Student: The target is a bacterial 6-carboxy-5,6,7,8-tetrahydropterin synthase, with this sequence: MFEIRVKHKFIARHALTNYRGATEKSHNHEWLCEAFIRSENLDEAGCAVDFIKVDEALSKITSEIEGSDVNAHPFFNGKSPSAENMAFFIFKKLESKIENHGAKLVRVTISEDPDHAASFIRE

The starting design is a 76-residue minibinder: SYAEAIRAFRAELDELVAGAPRMEARDLHRRLVDLGSAMLDEQEARGEKPASPAEKEIWDRLRPLAREVQRRLRRQ

Here is the predicted structure of the unmutated complex.
Amino acid sequence: MFEIRVKHKFIARHALTNYRGATEKSHNHEWLCEAFIRSENLDEAGCAVDFIKVDEALSKITSEIEGSDVNAHPFFNGKSPSAENMAFFIFKKLESKIENHGAKLVRVTISEDPDHAASFIRE
Amino acid sequence: SYAEAIRAFRAELDELVAGAPRMEARDLHRRLVDLGSAMLDEQEARGEKPASPAEKEIWDRLRPLAREVQRRLRRQ
């Protein structure tokens, strides 16, 4: 079993909804996104996945929320744009791009700073 | 004003694009983050949630440079 990690940083604004009974003040972060992909097999070049294709897919997905208020994205209508829900958003958008190539997306981790991160994990 | 803010953001991005080959990767990264944060602050101040067409144009130019800087930092 091989595991691959791809990192991507992006800048977005968010505000948690229903935090202690209210919507928190909106604020900016440089977010770190980490995608973890597993495969039992390697291709002819000895690679589990094509890093360039994963990077491109991840960049397209994050561009939907980068440079804007995450609260305004339709996926977060009725969902707080927490790191947990952002991880879920990215996981759901990326997984079909990965699993069409014989590998599996197993985790997406979103970090708002070095000390605070949340993950969506397939078990 | 908003128009003045947009002109300032474009000018800053133009300067960063032109100066990128001569800048340290950490310094360029910090300046790109500061620019992006300043643009989001302006968006908040005008009360519009999705980026305006002018802001989107600037983000489309900023994003490739930010990705290049992230690649440079990973190599260090």
């Amino acid at each position: 079993m091989f595991e691959i990690r791809v990192k991507h940083k992006f800048i977005a604004r968010h505000a948690l909804t229903n935090y202690r009974g209210a919507t928190e003040k909106s604020h900016n972060h440089e977010w770190l996104c980490e995608a973890f992909i597993r495969s039992e097999n390697l291709d002819e070049a000895g690679c589990a996945v094509d890093f360039i294709k994963v990077d491109e897919a991840l960049s397209k997905i994050t561009s939907e929320i980068e440079g804007s208020d995450v609260n305004a994205h339709p996926f977060f209508n009725g969902k707080s744009p927490s790191a947990e829900n952002m991880a879920f958003f990215i996981f759901k958008k990326l997984e079909s791009k990965i699993e069409n190539h014989g590998a599996k997306l197993v985790r997406v981790t979103i970090s708002e700073d070095p000390d605070h991160a949340a993950s969506f994990i397939r078990e | 004003s908003y128009a003045e803010a947009i002109r300032a953001f474009r000018a800053e991005l133009d300067e960063l694009v032109a100066g990128a080959p001569r800048m340290e990767a950490r310094d360029l990264h910090r300046r790109l983050v500061d620019l992006g944060s300043a643009m989001l602050d302006e968006q908040e101040a005008r009360g519009e949630k999705p980026a305006s067409p002018a802001e989107k144009e600037i983000w489309d130019r900023l994003r490739p440079l930010a990705r290049e800087v992230q690649r440079r930092l990973r190599r260090q």

How does it sit on the target?

Tutor: The structures and outcomes here are all computed rather than measured, so each verdict on binding is a prediction drawn from a modeled interface. On the binder's second helix, His29 and Val33 meet target Glu30, Ser37 and Asp41 hydrogen-bond to target Asn28, Leu40 lies near target Ile11, and Glu44 rests on target Arg13. Lys49, in the following loop, pairs with target Asp69. On the third helix, Trp59 and Arg63 meet target Glu66, while Arg67 and Gln70 reach the target strand carrying His8 and Lys9.

Student: The first step is Asp41Tyr, replacing the second-helix aspartate that hydrogen-bonds to target Asn28. What happens?

Tutor: It is expected to reduce affinity. No reliable binding pose emerges, perhaps because the bulky ring cannot reproduce the short polar contact. The starting design remains the template, the best design so far, on which each change is made.

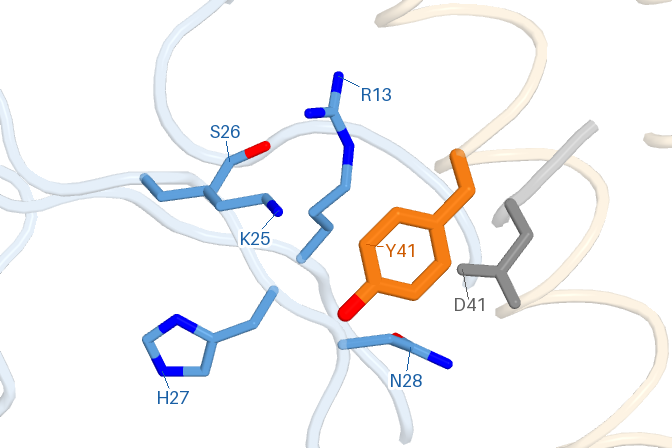
Asp41Tyr near target Arg13 and Asn28, with the old side chain gray, the new one orange and target residues blue. Only one of the repeated predictions is pictured each time, with dashes for its possible hydrogen bonds; only those that persist from model to model count as bonds in the text.

Student: What about Gln43Glu/Arg61Met? Gln43, on the second helix, only grazes target Gly67, Ser68 and Asp69, and Arg61, on the third, has no lasting target contact.

Tutor: The pair is predicted to be harmful and is dropped. The binder's placement becomes uncertain. A negative charge near target Asp69 may be unfavorable, but this step cannot separate the two changes.

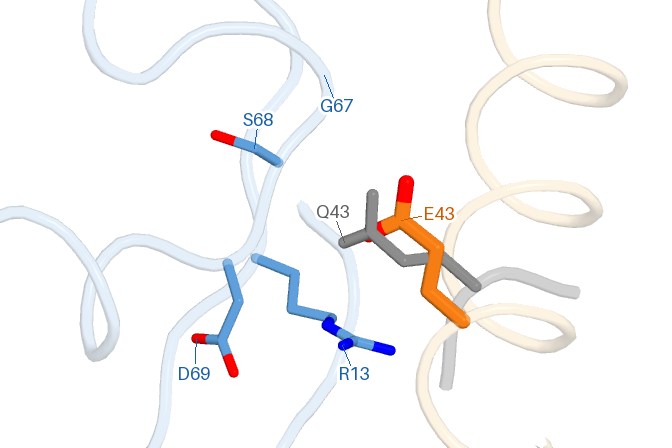
Gln43Glu beside target Arg13, Gly67, Ser68 and Asp69.

Student: Next is Glu44His, where the second-helix glutamate leans on target Arg13.

Tutor: This is expected to enhance affinity, and His44 joins the template. Histidine still lies against target Arg13 and now hydrogen-bonds to it, so the ring may offer a better mix of flat surface and polarity. Other contacts shift too: binder Arg67 gains a salt bridge to target Glu66, while Leu40 loses a backbone hydrogen bond with target Arg13.

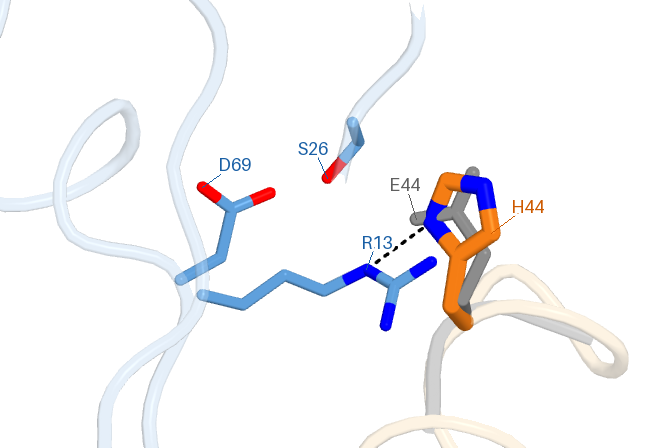
Glu44His with target Arg13, Ser26 and Asp69.

Student: And Ser37Asp? That second-helix serine hydrogen-bonds with target Asn28, partly through backbone atoms.

Tutor: Affinity is expected to drop sharply, so serine stays. There is no dependable pose to inspect, though a larger, charged group plausibly fits poorly where the small hydroxyl sits.

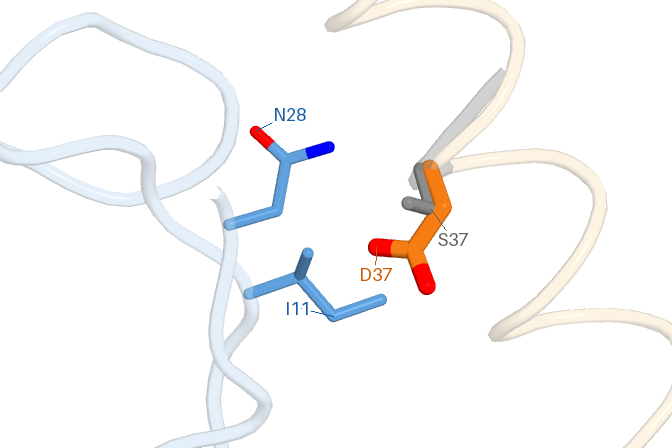
Ser37Asp, laid onto the earlier design's pose, near target Ile11 and Asn28.

Student: Pro50Leu changes a loop residue that has no consistent contact with the target. How does it fare?

Tutor: It is predicted to be very helpful, and Leu50 enters the template. The leucine reaches target Ala72, and binder Gln43 gains a hydrogen bond to the backbone of target Gly67, although hydrogen bonds to the backbone of target Lys9 disappear. The benefit may come from the new nonpolar contact, from a loop freed of proline's constraint, or both.

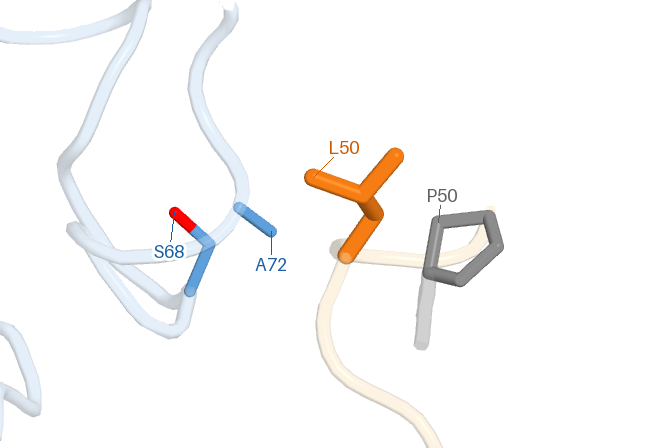
Pro50Leu beside target Ser68 and Ala72.

Student: Then comes Asp41Leu/Gln43Met. Asp41 hydrogen-bonds to target Asn28, and Gln43 to the backbone of target Gly67.

Tutor: Together they are expected to reduce affinity greatly, and neither is kept. Leu41 merely brushes target Arg13 and Asn28, while Met43 rests on target Ser68. Binder Ser37 also loses its hydrogen bond to target Asn28. Greasy side chains probably cannot replace this polar network, though each one's share of the blame is unknown.

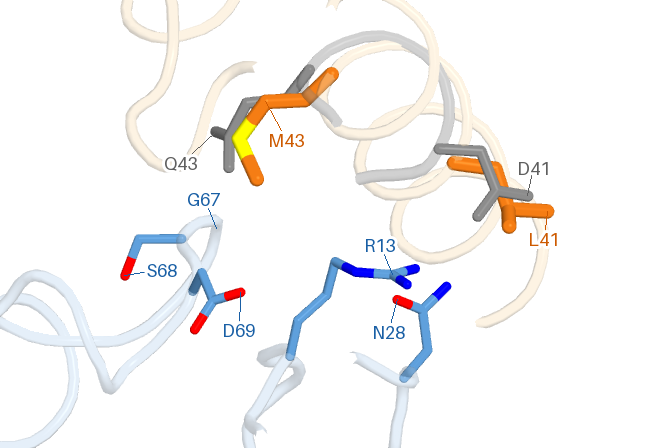
Asp41Leu/Gln43Met among target Arg13, Asn28, Gly67 and Ser68.

Student: What does Ser37Asn do in place of the serine bonded to target Asn28?

Tutor: On this template it is predicted to be very harmful, and it is set aside. The binder shifts, Asn37 has no stable partner, and Leu40 loses its backbone hydrogen bond with target Arg13. The longer side chain may be hard to accommodate in this particular setting.

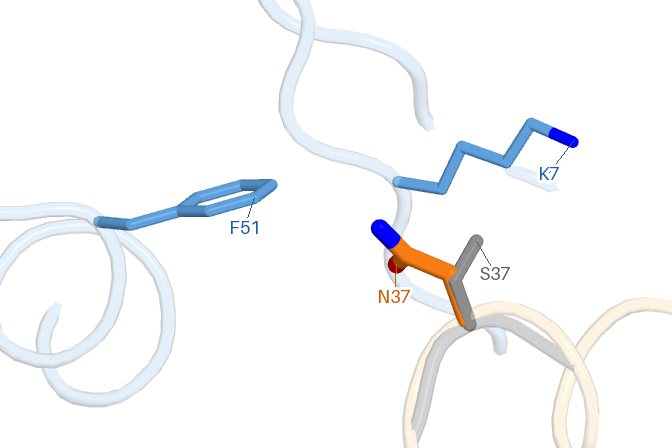
Ser37Asn, with the old binder laid onto the new pose, and target Lys7 and Phe51.

Student: How about Leu40Phe/Glu48Arg? Leu40 nestles among target Ile11, Ala12, Arg13, Asn28, Gly67 and Ser68, while the loop's Glu48 makes no regular contact.

Tutor: A large reduction in affinity is expected, so the template stands. The binder finds no convincing placement. Phenylalanine may overfill the leucine's niche, or the new arginine may repel target Arg13, but neither change is isolated.

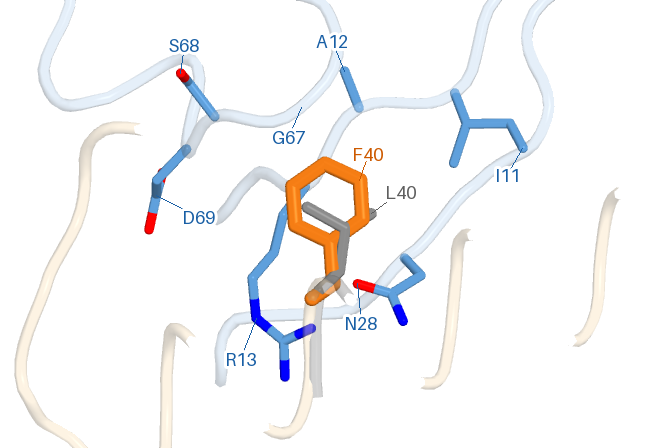
Leu40Phe amid target Ile11, Ala12, Arg13, Asn28 and Gly67.

Student: Gln70Trp is on the third helix, where the glutamine lies against target Lys9.

Tutor: That is predicted to be harmless but no gain, so Gln70 remains. Tryptophan lies against the same lysine, and binder His29 loses its packing with target Glu30. The larger ring apparently finds little extra to hold.

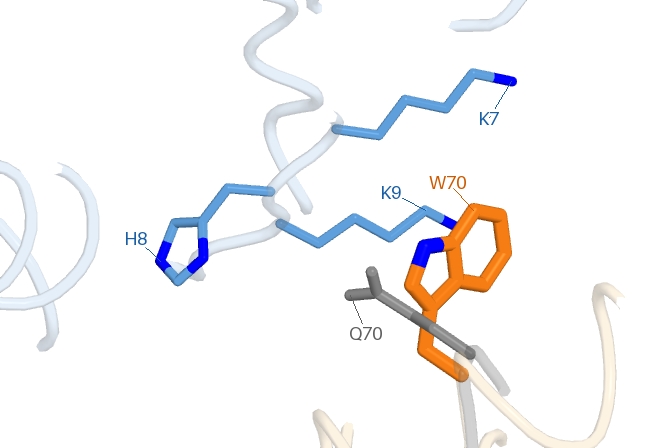
Gln70Trp alongside target Lys7, His8 and Lys9.

Student: Arg63Glu reverses the charge of a third-helix residue that forms a salt bridge with target Glu66. What follows?

Tutor: It is expected to reduce affinity substantially, and Arg63 stays. The binder adopts a different pose, in which Glu63 forms a salt bridge with target Arg13 and a hydrogen bond to target Asn28. Repulsion from target Glu66 probably disfavors the original arrangement, so these new contacts are no sign of improvement.

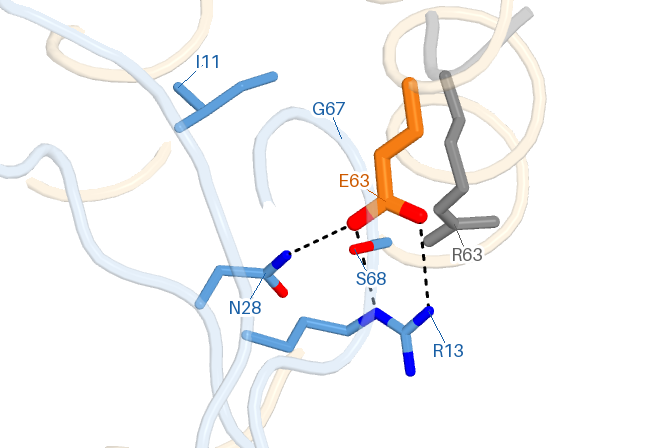
Arg63Glu, with the old binder laid onto the new pose, near target Arg13, Asn28 and Gly67.

Student: And Leu40Ile, at the leucine lodged between the target's strand residues and its Gly67 and Ser68 loop?

Tutor: This change is predicted to be very harmful and is discarded. Ile40 keeps most of the same neighbors but loses target Ser68 and the backbone hydrogen bond with target Arg13. Binder Ser37 also loses its bond to target Asn28, and new hydrogen bonds from binder Ala51 and Gln70 do not compensate. The side chains are equal in size, so branching closer to the backbone likely spoils the fit.

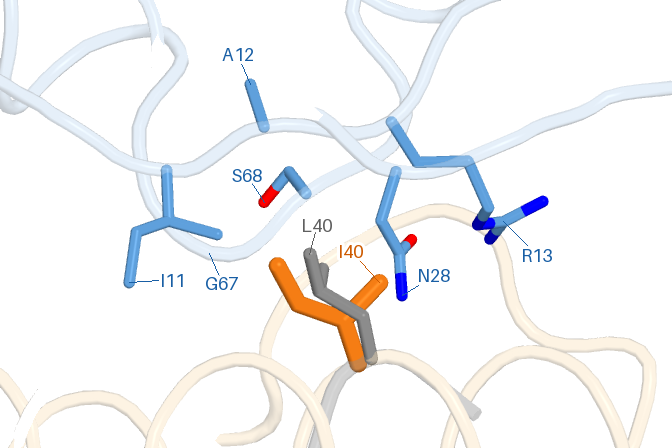
Leu40Ile among target Ile11, Arg13, Asn28, Gly67 and Ser68.

Student: Lys49Gln/Ala51Pro alters the loop. Lys49 touches target Asp69 and Ala72, with a backbone-to-backbone hydrogen bond to that aspartate, and Ala51 skims target Gly67 and Ser68.

Tutor: The pair is predicted to be helpful, and both join the template. Gln49 keeps those contacts and adds a hydrogen bond to target Asp69, while Pro51 settles against target Ser68. Binder Leu50 loses its contact with target Ala72. The amide's bond and a stiffer loop could each contribute, so neither change gets sole credit.

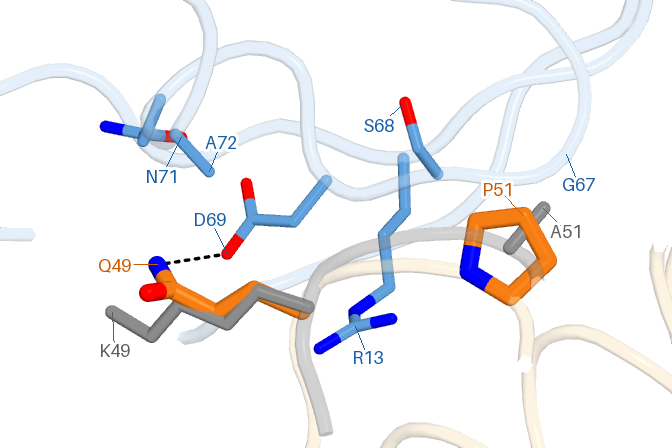
Lys49Gln/Ala51Pro beside target Ser68, Asp69 and Ala72.

Student: What about Gln70Glu? In this template, Gln70 touches target Lys9 and hydrogen-bonds to its backbone.

Tutor: Predicted affinity is essentially unchanged, and the template keeps glutamine. Glu70 still touches the lysine but loses the hydrogen bond. Charge attraction might offset that loss, or the bond may simply matter little.

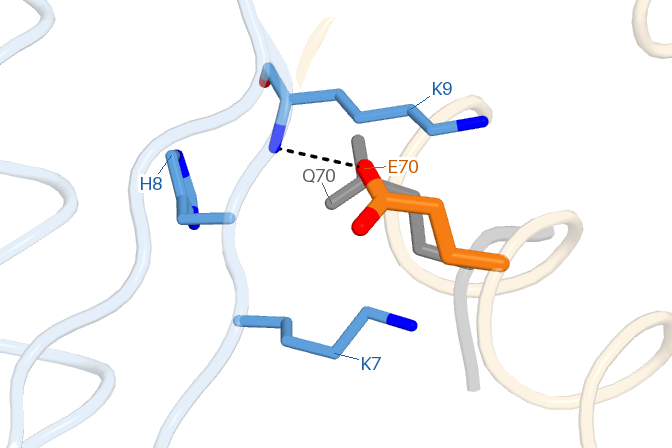
Gln70Glu next to target Lys7, His8 and Lys9.

Student: Next is Ser37Asn/Leu62Tyr. Ser37 bonds with target Asn28, and Leu62, on the third helix, has no persistent target contact.

Tutor: This combination is expected to reduce affinity and is not carried forward. Asn37 hydrogen-bonds to target Asn28 but lacks the backbone bond, and Tyr62 only grazes target Ile11 and Glu66. Binder His29 and Val33 lose their packing against target Glu30, which may explain the cost, whichever change causes it.

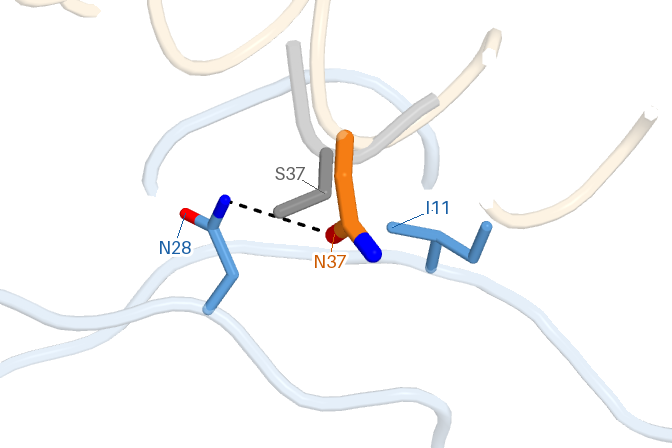
Ser37Asn near target Ile11 and Asn28.

Student: How does Gln43Glu do alone? Gln43 now lies against target Arg13 and hydrogen-bonds both to it and to the backbone of target Gly67.

Tutor: It is predicted to be strongly harmful, so Gln43 stays. Glu43 hardly reaches the target's Gly67 to Asp69 loop, and it is binder Asp41 that gains a salt bridge to target Arg13. Glutamate lacks the amide's hydrogen-bond donor and may be repelled by target Asp69.

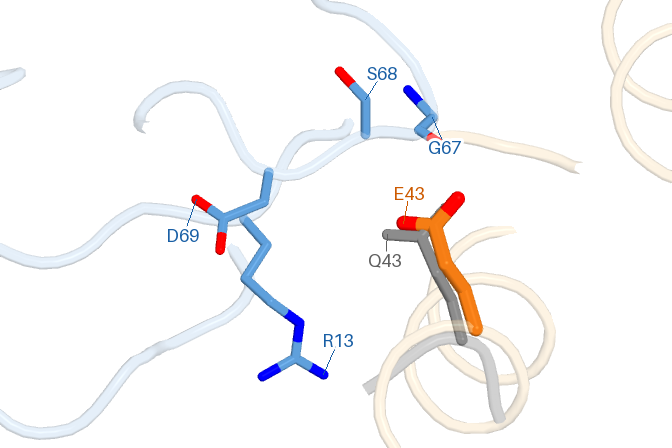
Gln43Glu with target Arg13, Gly67, Ser68 and Asp69.

Student: And Ser37Asn/Leu73Ile? The serine's partner is target Asn28, while Leu73, on the third helix, has no settled partner on the target.

Tutor: The pair is predicted to be harmless, without displacing the template. Asn37 hydrogen-bonds to target Asn28, and Ile73 stays out of the interface. Asparagine's cost therefore seems to depend on the surrounding sequence, and the contacts do not explain why it is tolerated here.

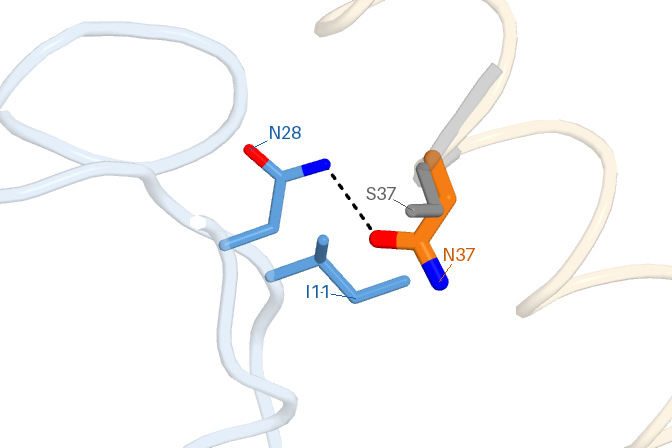
Ser37Asn beside target Ile11 and Asn28.

Student: Gln43Lys puts a positive charge in place of the amide that links target Arg13 and Gly67. What is the result?

Tutor: Reduced affinity is expected, and the template is unchanged. Lys43 loses those hydrogen bonds and only skims the target loop. Since either charge fares worse, the site probably prefers a neutral amide that can both donate and accept hydrogen bonds.

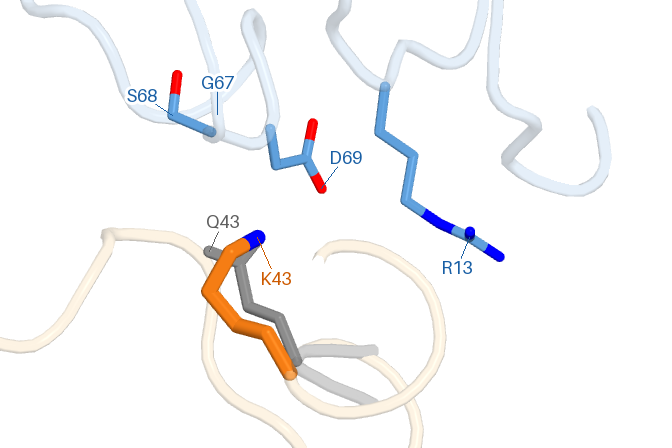
Gln43Lys near target Arg13, Gly67, Ser68 and Asp69.

Student: What of Leu40Thr, at the leucine surrounded by target Ile11, Ala12, Arg13, Asn28, Gly67 and Ser68?

Tutor: It is predicted to be very harmful, and leucine is retained. No trustworthy pose remains. Threonine is shorter, more polar and branched like isoleucine, so it probably fills the niche poorly.

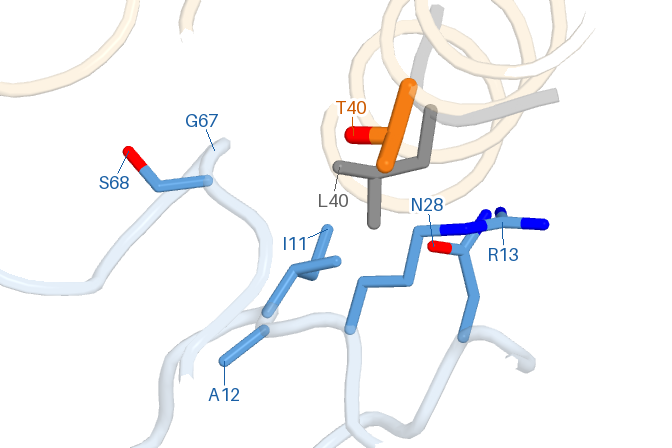
Leu40Thr amid target Ile11, Ala12, Arg13, Asn28 and Ser68.

Student: Which design is best overall?

Tutor: The template carrying Glu44His/Lys49Gln/Pro50Leu/Ala51Pro. Together these changes are expected to enhance affinity greatly over the start, and the interface is predicted with confidence. Its sequence is: SYAEAIRAFRAELDELVAGAPRMEARDLHRRLVDLGSAMLDEQHARGEQLPSPAEKEIWDRLRPLAREVQRRLRRQ

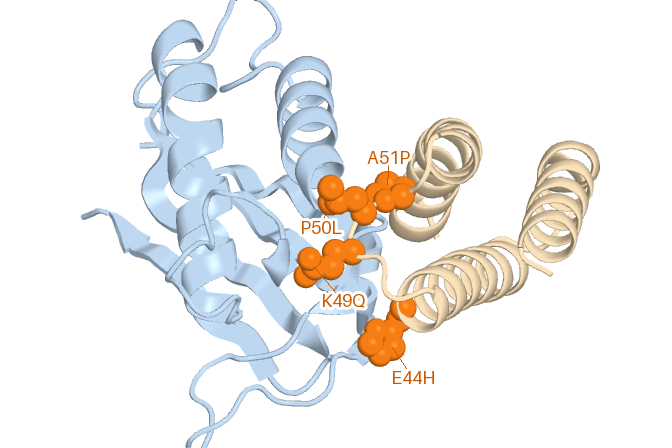
The whole final complex, with the target pale blue, the binder pale orange and side chains that differ from the start as orange spheres.

Student: So what does this target want from a binder?

Tutor: The predictions favor a closely fitted leucine at binder position 40, ringed by polar contacts. These come from a small serine at 37 and an aspartate at 41 facing target Asn28, a neutral glutamine at 43 linking target Arg13 and Gly67, and a histidine at 44 against that same arginine. On the third helix, they favor a positive arginine at 63 opposite target Glu66. Binder His29, Val33, Trp59 and Arg67 also line the interface, though no step tests them.

In the binder's loop, the predictions favor leucine over proline at 50, even though its contact with target Ala72 does not persist, and Gln49 together with Pro51 along target Ser68 and Asp69. Position 70 accepts tryptophan or glutamate without predicted gain.

The predictions argue against isoleucine or threonine at 40, either charge at 43, an acid at 37 or 63, tyrosine at 41, and nonpolar replacements at 41 and 43 together. Asparagine at 37 is risky, since designs carrying it are predicted at best to match their template.